Side-chain substitutions in a minibinder modelled against an Lcl C-terminal domain-containing protein

The target, a protein from an uncultured bacterium, has the sequence: MFQKFITLCLALLPLTTFANTNLIWSDRLETKVSYYEAVETCEAYSEAGIENWRLPTIQELRASNVTIKDFYWSSTYLAGGTDMVWIFSGFDPHGKIAMRLEYQGIAVRCVTE

The 63-residue minibinder starts as: MTREEFVEKILSDPRLREIVENFLKEKTFSAEEVEAFLEVGKKSLSPAEVFKAVRDAVEELRQ

This is the structural model for those sequences.
């Protein structure tokens, strides 16, 4: 009983992250940017009168069925790290980690709920 | 081991040093490379401390 409960809870954590089914995605923005520029771009983004955009999480990017080779910024910090964030490409389903202050020239898509 | 000792281990161990040197070229770490740092440091350092040491090792090799 205890083991089944733990397994179910672990499975639910990833599923609840994927259950944001009402996300609206921007197109890939034309400019590849630094992390801070990516955050600011999504915060300033407006489409069809909708104003509350953000960077997607790594889990949201993984679920998005991106097939393009470019890496995308996520809002997800590496566990325990304050200066490393996940980046995601459809050809690298685990993703990679960038130091957010060091890397520039990564693509952006924004999301809103 | 202390965070400073872990920095020295990264810089002296050929495998860990190569990961940092490749980062200076490619600007990313793979998930496997991150796991390698965490495995070496896990009994002594929190993940946050491990990645602060990795950052320090990057800065040492850049300069």
């Amino acid at each position: 009983m205890f083991q089944k409960f733990i397994t179910l809870c672990l499975a639910l954590l990833p599923l609840t992250t994927f259950a944001n089914t009402n996300l609206i995605w921007s197109d890939r923005l034309e400019t590849k940017v630094s992390y801070y520029e990516a955050v600011e771009t999504c915060e300033a983004y407006s489409e069809a009168g909708i104003e509350n955009w953000r960077l997607p999480t790594i889990q949201e990017l993984r679920a998005s069925n991106v097939t393009i080779k470019d890496f995308y910024w996520s809002s997800t910090y590496l566990a325990g790290g304050t200066d490393m964030v996940w980046i995601f490409s459809g050809f690298d389903p685990h993703g990679k980690i960038a130091m957010r202050l060091e890397y520039q020239g990564i693509a952006v898509r924004c999301v809103t709920e | 081991m202390t965070r400073e000792e872990f920095v020295e281990k990264i810089l002296s161990d050929p495998r860990l040093r190569e990961i940092v040197e490749n980062f200076l070229k490619e600007k990313t770490f793979s998930a496997e490379e991150v796991e390698a740092f965490l495995e070496v440091g896990k009994k002594s350092l929190s993940p946050a401390e491990v990645f602060k040491a990795v950052r320090d090792a990057v800065e040492e090799l850049r300069q």

The site considered here includes target strand residues Met84, Trp86, Ile97 and Met99, with neighbouring loops that carry Leu78 to Gly81, Asp83 and Glu102 to Gln104. Every structure and effect reported is computed rather than measured. Each candidate alters the binder and is compared with the parent sequence, the best design up to that point.

1. A48E places an acidic side chain in helix 4. The starting design has no reliable placement on the target, so Ala48 has no assignable contacts. Under A48E, predicted binding is essentially unaffected. The complex remains undefined, and the parent sequence stands.

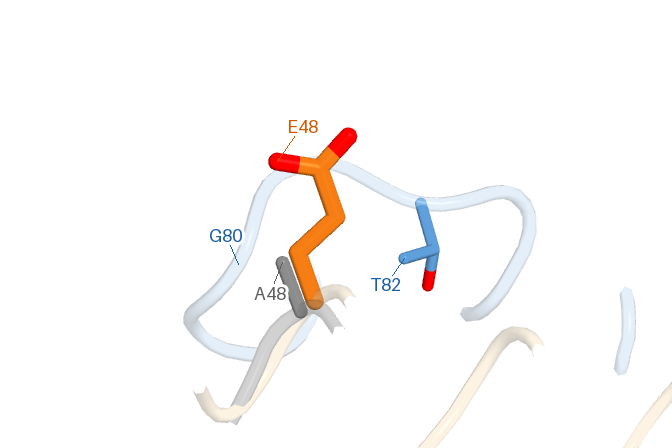
A48E is shown near target Gly80 and Thr82, with the old side chain in gray, the new one in orange and target residues in blue. The close-ups each come from a single predicted structure, whose polar contacts are dashed; the description keeps to bonds found in a majority of the models.

2. E26V removes a charge from helix 2, where Glu26 likewise has no defined partner. Modelling suggests that the binder keeps about the same affinity. Val26 forms no consistent contact with the target, which may explain the indifference, and it is not retained.

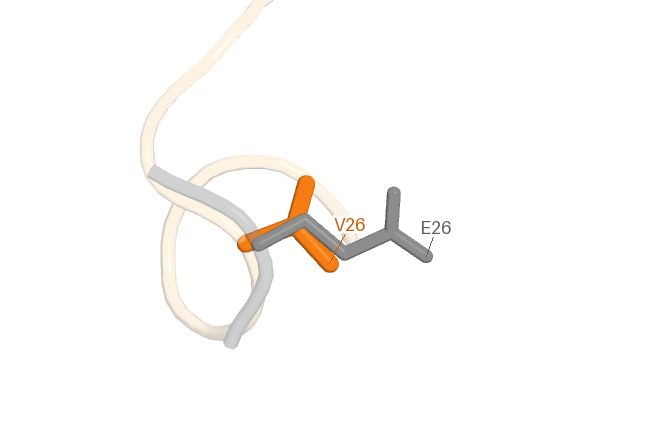
E26V is shown with no target residue close enough to draw.

3. A31G in helix 3 accompanies F51L and R55L in helix 4, all at positions still without established contacts. The variant's predicted affinity is lower than that of the parent sequence. With neither complex well defined, contacts cannot explain the decline, and all three substitutions are dropped.

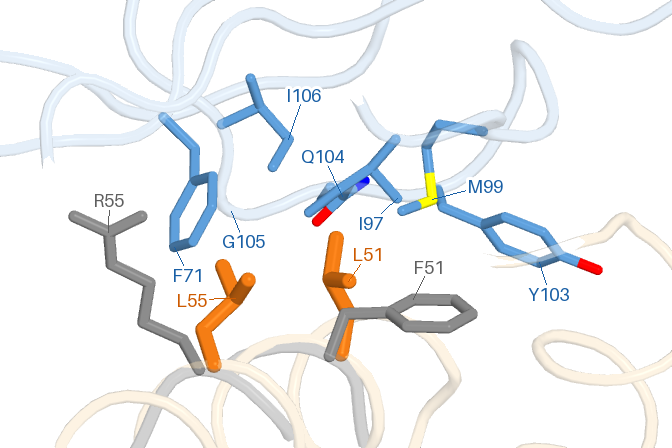
F51L and R55L are shown near target Ile97, Met99 and Tyr103, with the old binder superposed on the new pose.

4. K43E reverses the charge of a loop residue, Lys43, that has no known partner. Placed in the parent sequence, it shifts predicted binding strongly in the favorable direction and is carried forward. The binder now has a defined position on the target, yet Glu43 makes no persistent contact. An indirect effect on loop conformation or overall charge is possible, but the contacts offer no explanation.

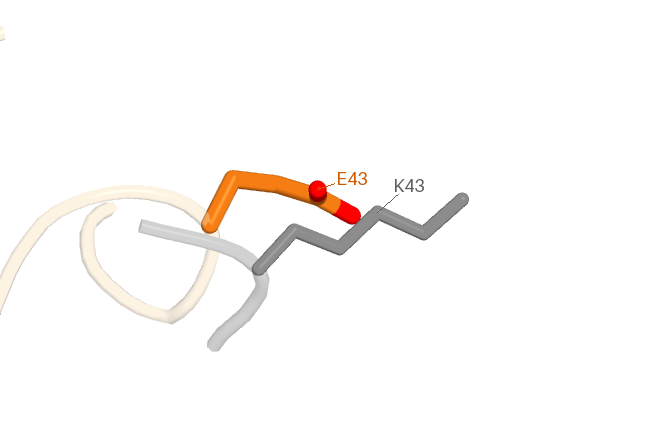
K43E is shown with no target residue within drawing range.

5. K27R and F51Y are made together. Loop residue Lys27 lies against target Glu102 and Gln104, with a salt bridge to the former and a backbone hydrogen bond to the latter. Phe51 rests on target Leu78, Gly81 and Met84. Modelled in the complex, the variant appears to be a much stronger binder, and it becomes the parent sequence. Arg27 keeps the lysine's interactions and adds a hydrogen bond to the target's Tyr103 backbone. Tyr51 stays on Leu78 and Met84 and bonds to the target's Ala79 backbone. Elsewhere, binder Lys52 pairs with target Asp83, while binder Ala31 and Arg55 lose packing on Trp86 and Leu101, respectively. Both substitutions plausibly help by adding a hydrogen-bonding group to an already suitable shape, though their shares cannot be separated.

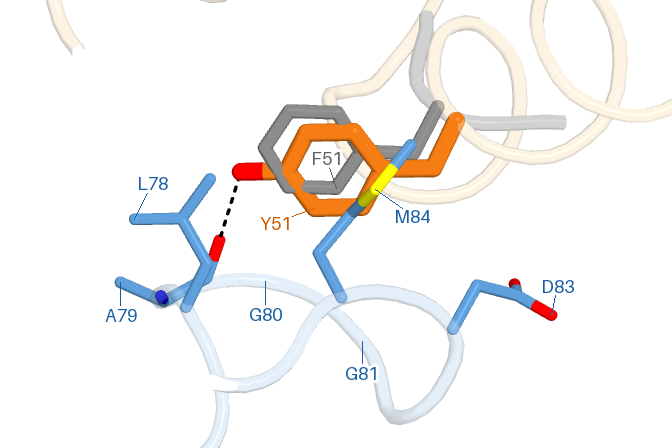
F51Y is shown beside target Leu78, Ala79 and Met84.

6. Y51I replaces the tyrosine that touches target Leu78 and Met84 and bonds to Ala79, while R62K alters a helix 4 salt bridge to target Glu102. Under this pair, predicted binding is far worse. Lys62 preserves the bridge and Ile51 the hydrophobic packing, but the Ala79 bond disappears. New contacts from binder Ala31 to Trp86 and Val58 to Met99 evidently do not compensate. Loss of the tyrosine is the likelier cause, although R62K may contribute, and neither is kept.

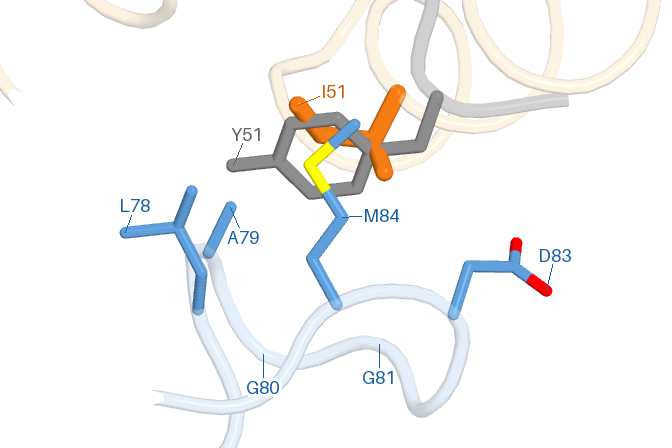
Y51I is shown beside target Leu78, Ala79 and Met84.

7. Y51H alone exchanges the same tyrosine, with its packing and Ala79 bond, for a smaller polar ring. Modelling suggests that the binder loses affinity, so Tyr51 stays. His51 contacts target Leu78, Gly80 and Met84, and binder Val34 gains Met84, but the hydrogen bond is absent. Histidine is probably too short to reach the backbone as the tyrosine hydroxyl does.

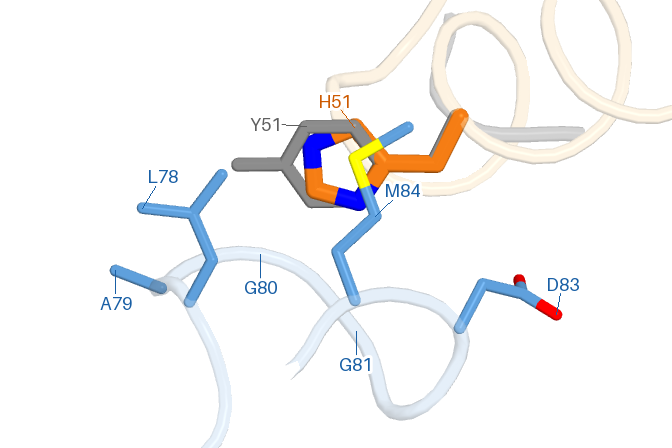
Y51H is shown with target Leu78, Ala79, Gly80 and Met84.

8. R27H replaces the arginine that engages target Glu102, Tyr103 and Gln104. Predicted affinity for this variant is far lower, and it is discarded. The binder no longer docks reliably. Short and mostly neutral, histidine presumably cannot supply both the salt bridge and the reach to the Tyr103 backbone.

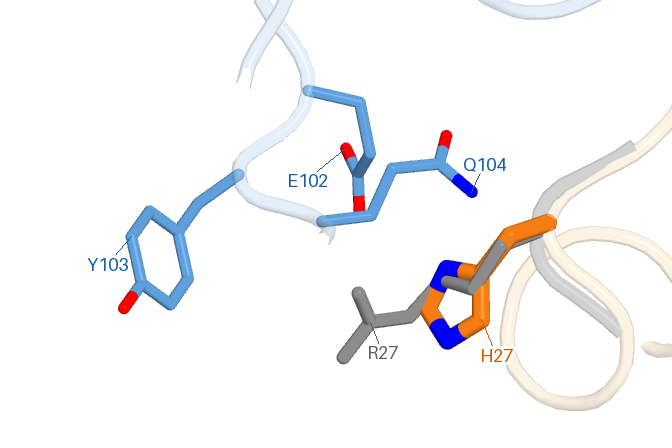
R27H is superposed on the earlier design's pose beside target Glu102, Tyr103 and Gln104.

9. A31P and V34M in helix 3 join P47K in helix 4. Ala31 only grazes target Trp86 and Ile97, Val34 sits on Leu78 and Ile97, and Pro47 is marginally near Ala79 and Gly80. Introduced into the parent sequence, the three shift predicted binding favorably and are all adopted. Pro31 settles against Trp86, Met34 adds Met84 to the valine's partners, and Lys47 lies against Gly80. Binder Tyr51 and Val58 also gain packing on Ala79 and Met99, respectively. Fuller coverage of this largely nonpolar surface is a reasonable explanation, but no single substitution can be credited.

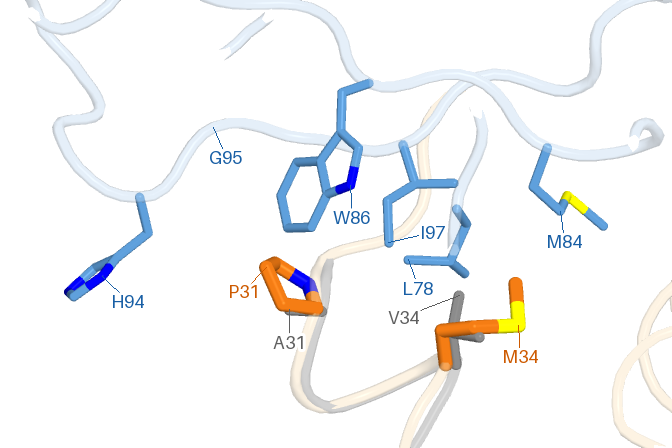
V34M and A31P are shown with target Leu78, Met84, Trp86 and Ile97.

10. R27W and P31W put tryptophans in place of the arginine bound to target Glu102 through Gln104 and the proline on Trp86. In the model, the variant seems a much weaker binder, and the parent sequence remains. Trp31 reaches target His94 as well as Trp86, but Trp27 merely leans on Glu102, without a salt bridge or hydrogen bonds. Binder Phe23, Phe29 and Met34 lose contact with Glu102, Met99 and Met84, respectively. The added bulk may unseat neighbouring residues while failing to replace the arginine's polar interactions.

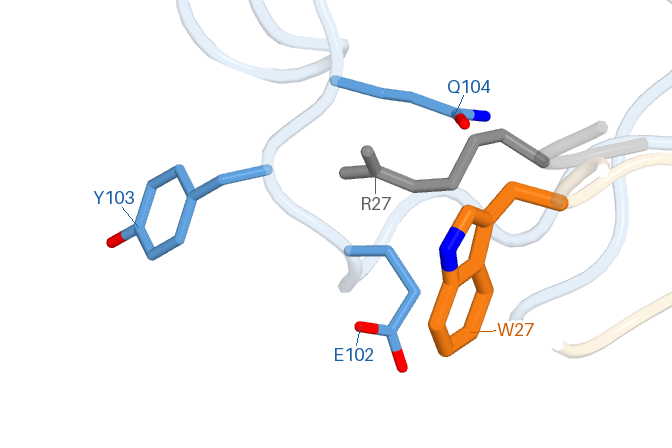
R27W is shown beside target Glu102, Tyr103 and Gln104.

11. M34N, Y51H and V58A alter three packing residues. Met34 covers target Leu78, Met84 and Ile97, Tyr51 covers Leu78, Ala79, Gly81 and Met84 while bonding to Ala79, and Val58 touches Met99. Under these substitutions, predicted binding is far worse, and none is kept. No dependable complex emerges. Y51H was already unfavorable alone, and a polar residue at 34 with a smaller one at 58 probably weakens the hydrophobic contact further.

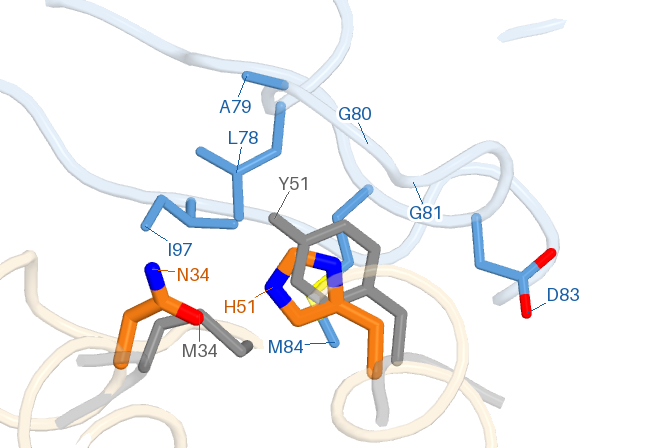
Y51H and M34N are shown with target Leu78, Ala79, Met84 and Ile97.

12. F29L, R55T and R62H are combined. Loop residue Phe29 lies on target Met84 and Met99 and shares a backbone-to-backbone hydrogen bond with Ile97. Arg55 pairs with target Asp83 and touches Met99, and Arg62 pairs with Glu102. Modelling suggests a large loss of affinity, so the candidate is set aside. Its placement becomes uncertain, plausibly because two salt-bridging side chains and an aromatic ring are removed at once.

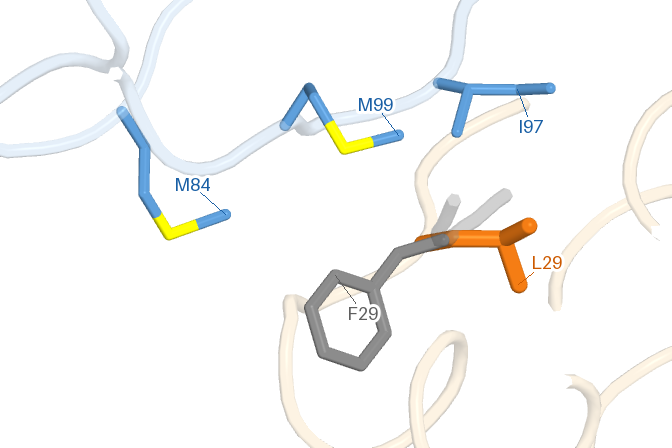
F29L is shown with target Met84, Ile97 and Met99.

13. R27G, P31G and Y51F change the residues that engage target Glu102 through Gln104, Trp86 and the Ala79 region, respectively. This variant has far lower computed affinity and is not adopted. It finds no settled orientation. Phenylalanine lacks the hydroxyl, and the glycines give up side-chain contacts while adding flexibility, any of which could contribute.

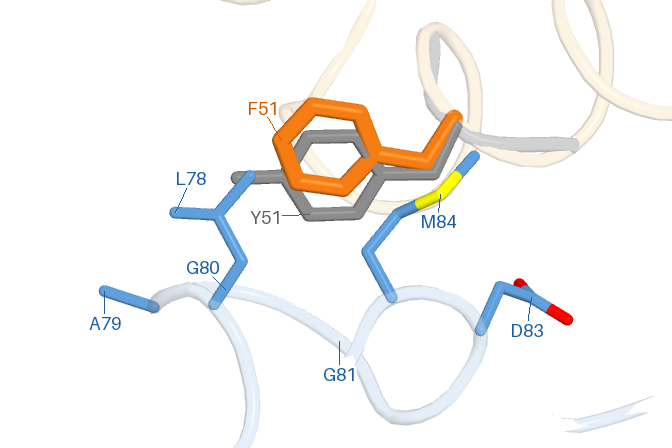
Y51F is superposed on the earlier design's pose near target Leu78, Ala79 and Met84.

14. A48T enlarges an alanine that only brushes target Gly80, Gly81 and Asp83. In the parent sequence, it shifts predicted binding sharply for the worse, so Ala48 stays. The defined complex is lost, which such slight contacts do not readily explain. A β-branched side chain may crowd the target loop or disturb helix 4. The neutral A48E result came before the binder had a defined position and says little about this fit.

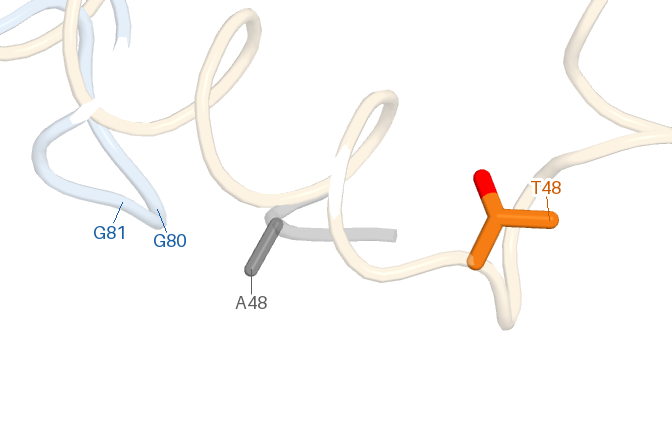
A48T is superposed on the earlier design's pose beside target Gly80 and Gly81.

15. K47M, A48F and K52D all fall in helix 4. Lys47 rests on target Gly80, Ala48 skirts the same loop, and Lys52 now lies only loosely near Asp83. The modelled variant appears to bind much more weakly and is not carried forward. Met47 touches Ala79, Phe48 meets Gly80 and Thr82 with a backbone-to-backbone bond to Gly80, and Asp52 has no lasting partner. Meanwhile, binder Phe29, Tyr51 and Val58 lose packing on Met84, Ala79 and Met99, respectively. The large ring may displace the helix, and Asp52 may be repelled by target Asp83.

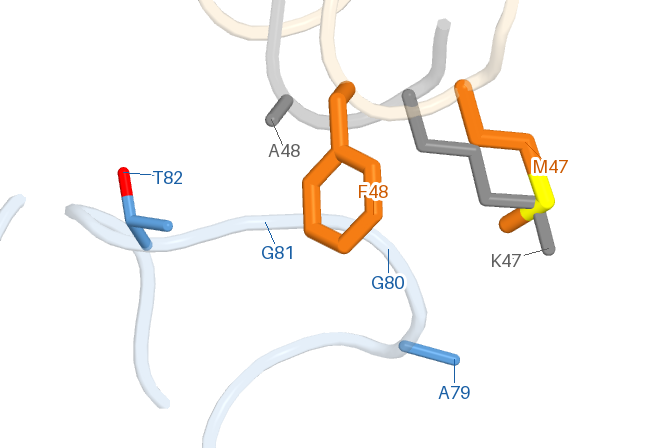
A48F and K47M are shown with target Ala79, Gly80, Gly81 and Thr82.

16. R27H is made in the current parent sequence, where Arg27 still binds target Glu102, Tyr103 and Gln104. Under R27H, predicted binding is again far worse, and the arginine is retained. The binder's position is once more unresolved, suggesting that the packing added in candidate 9 cannot substitute for these polar interactions.

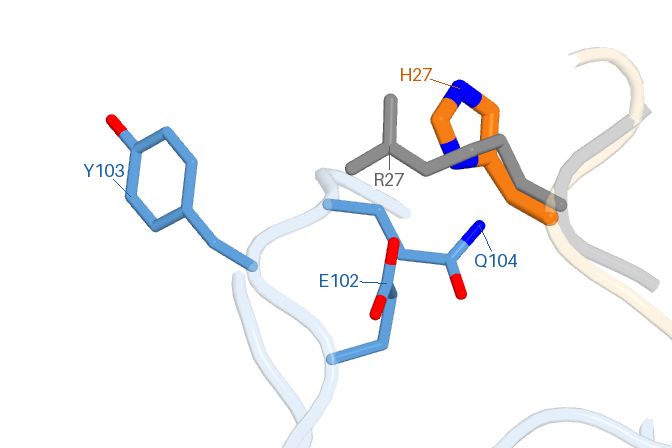
R27H is overlaid on the earlier design's pose near target Glu102, Tyr103 and Gln104.

17. F29Y, Y51I and K52Q alter the phenylalanine on target Met84 and Met99, the tyrosine bonded to Ala79, and the lysine loosely near Asp83. Modelling suggests that much affinity is lost, and the parent sequence is unchanged. No reliable complex forms. Y51I also featured in the decline of candidate 6, but a new hydroxyl among the target's methionines, or the loss of charge at 52, could matter too.

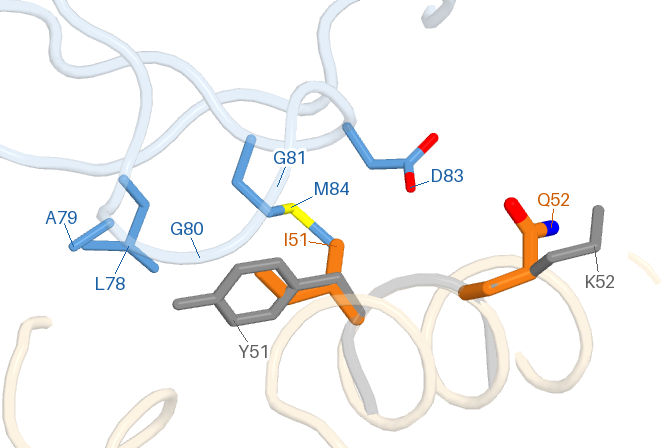
Y51I and K52Q are superposed on the earlier design's pose near target Leu78, Ala79, Asp83 and Met84.

The best design overall is candidate 9, which carries K27R, A31P, V34M, K43E, P47K and F51Y. It has a confidently modelled interface and is predicted to bind far better than the starting design.

Its sequence is: MTREEFVEKILSDPRLREIVENFLKERTFSPEEMEAFLEVGKESLSKAEVYKAVRDAVEELRQ

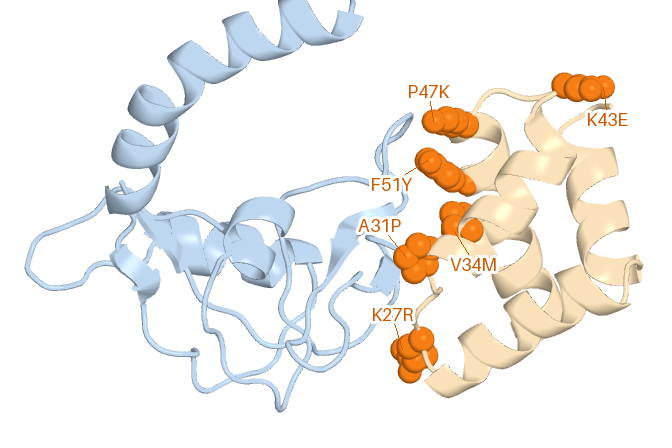
The whole final complex is shown with the target in pale blue, the binder in pale orange and the side chains that differ from the start as orange spheres.

For this target, the predictions favor a hydrophobic centre flanked by polar anchors. The best-supported anchors, each tested by single substitution, are binder Arg27, whose long cationic side chain reaches target Glu102 and the Tyr103 backbone, and Tyr51, which packs on Leu78 and Met84 while bonding to the Ala79 backbone. In the centre, binder Phe23, Phe29, Pro31, Met34, Val54 and Val58 cover target Leu78, Met84, Trp86, Ile97 and Met99, and the Phe29 backbone pairs with Ile97. Binder Arg55 and Arg62 complement target Asp83 and Glu102. These roles rest on modelled contacts and, at most, combined substitutions. Glu43 is also favored, despite having no steady contact.

The predictions argue against histidine at 27 or 51 and against enlarging Ala48 once the binder is seated. More tentatively, they disfavor tryptophan or glycine at 27 and 31, losing the hydroxyl at 51, making the central residues smaller or more polar, and removing positive charge near the target's Asp83 and Glu102.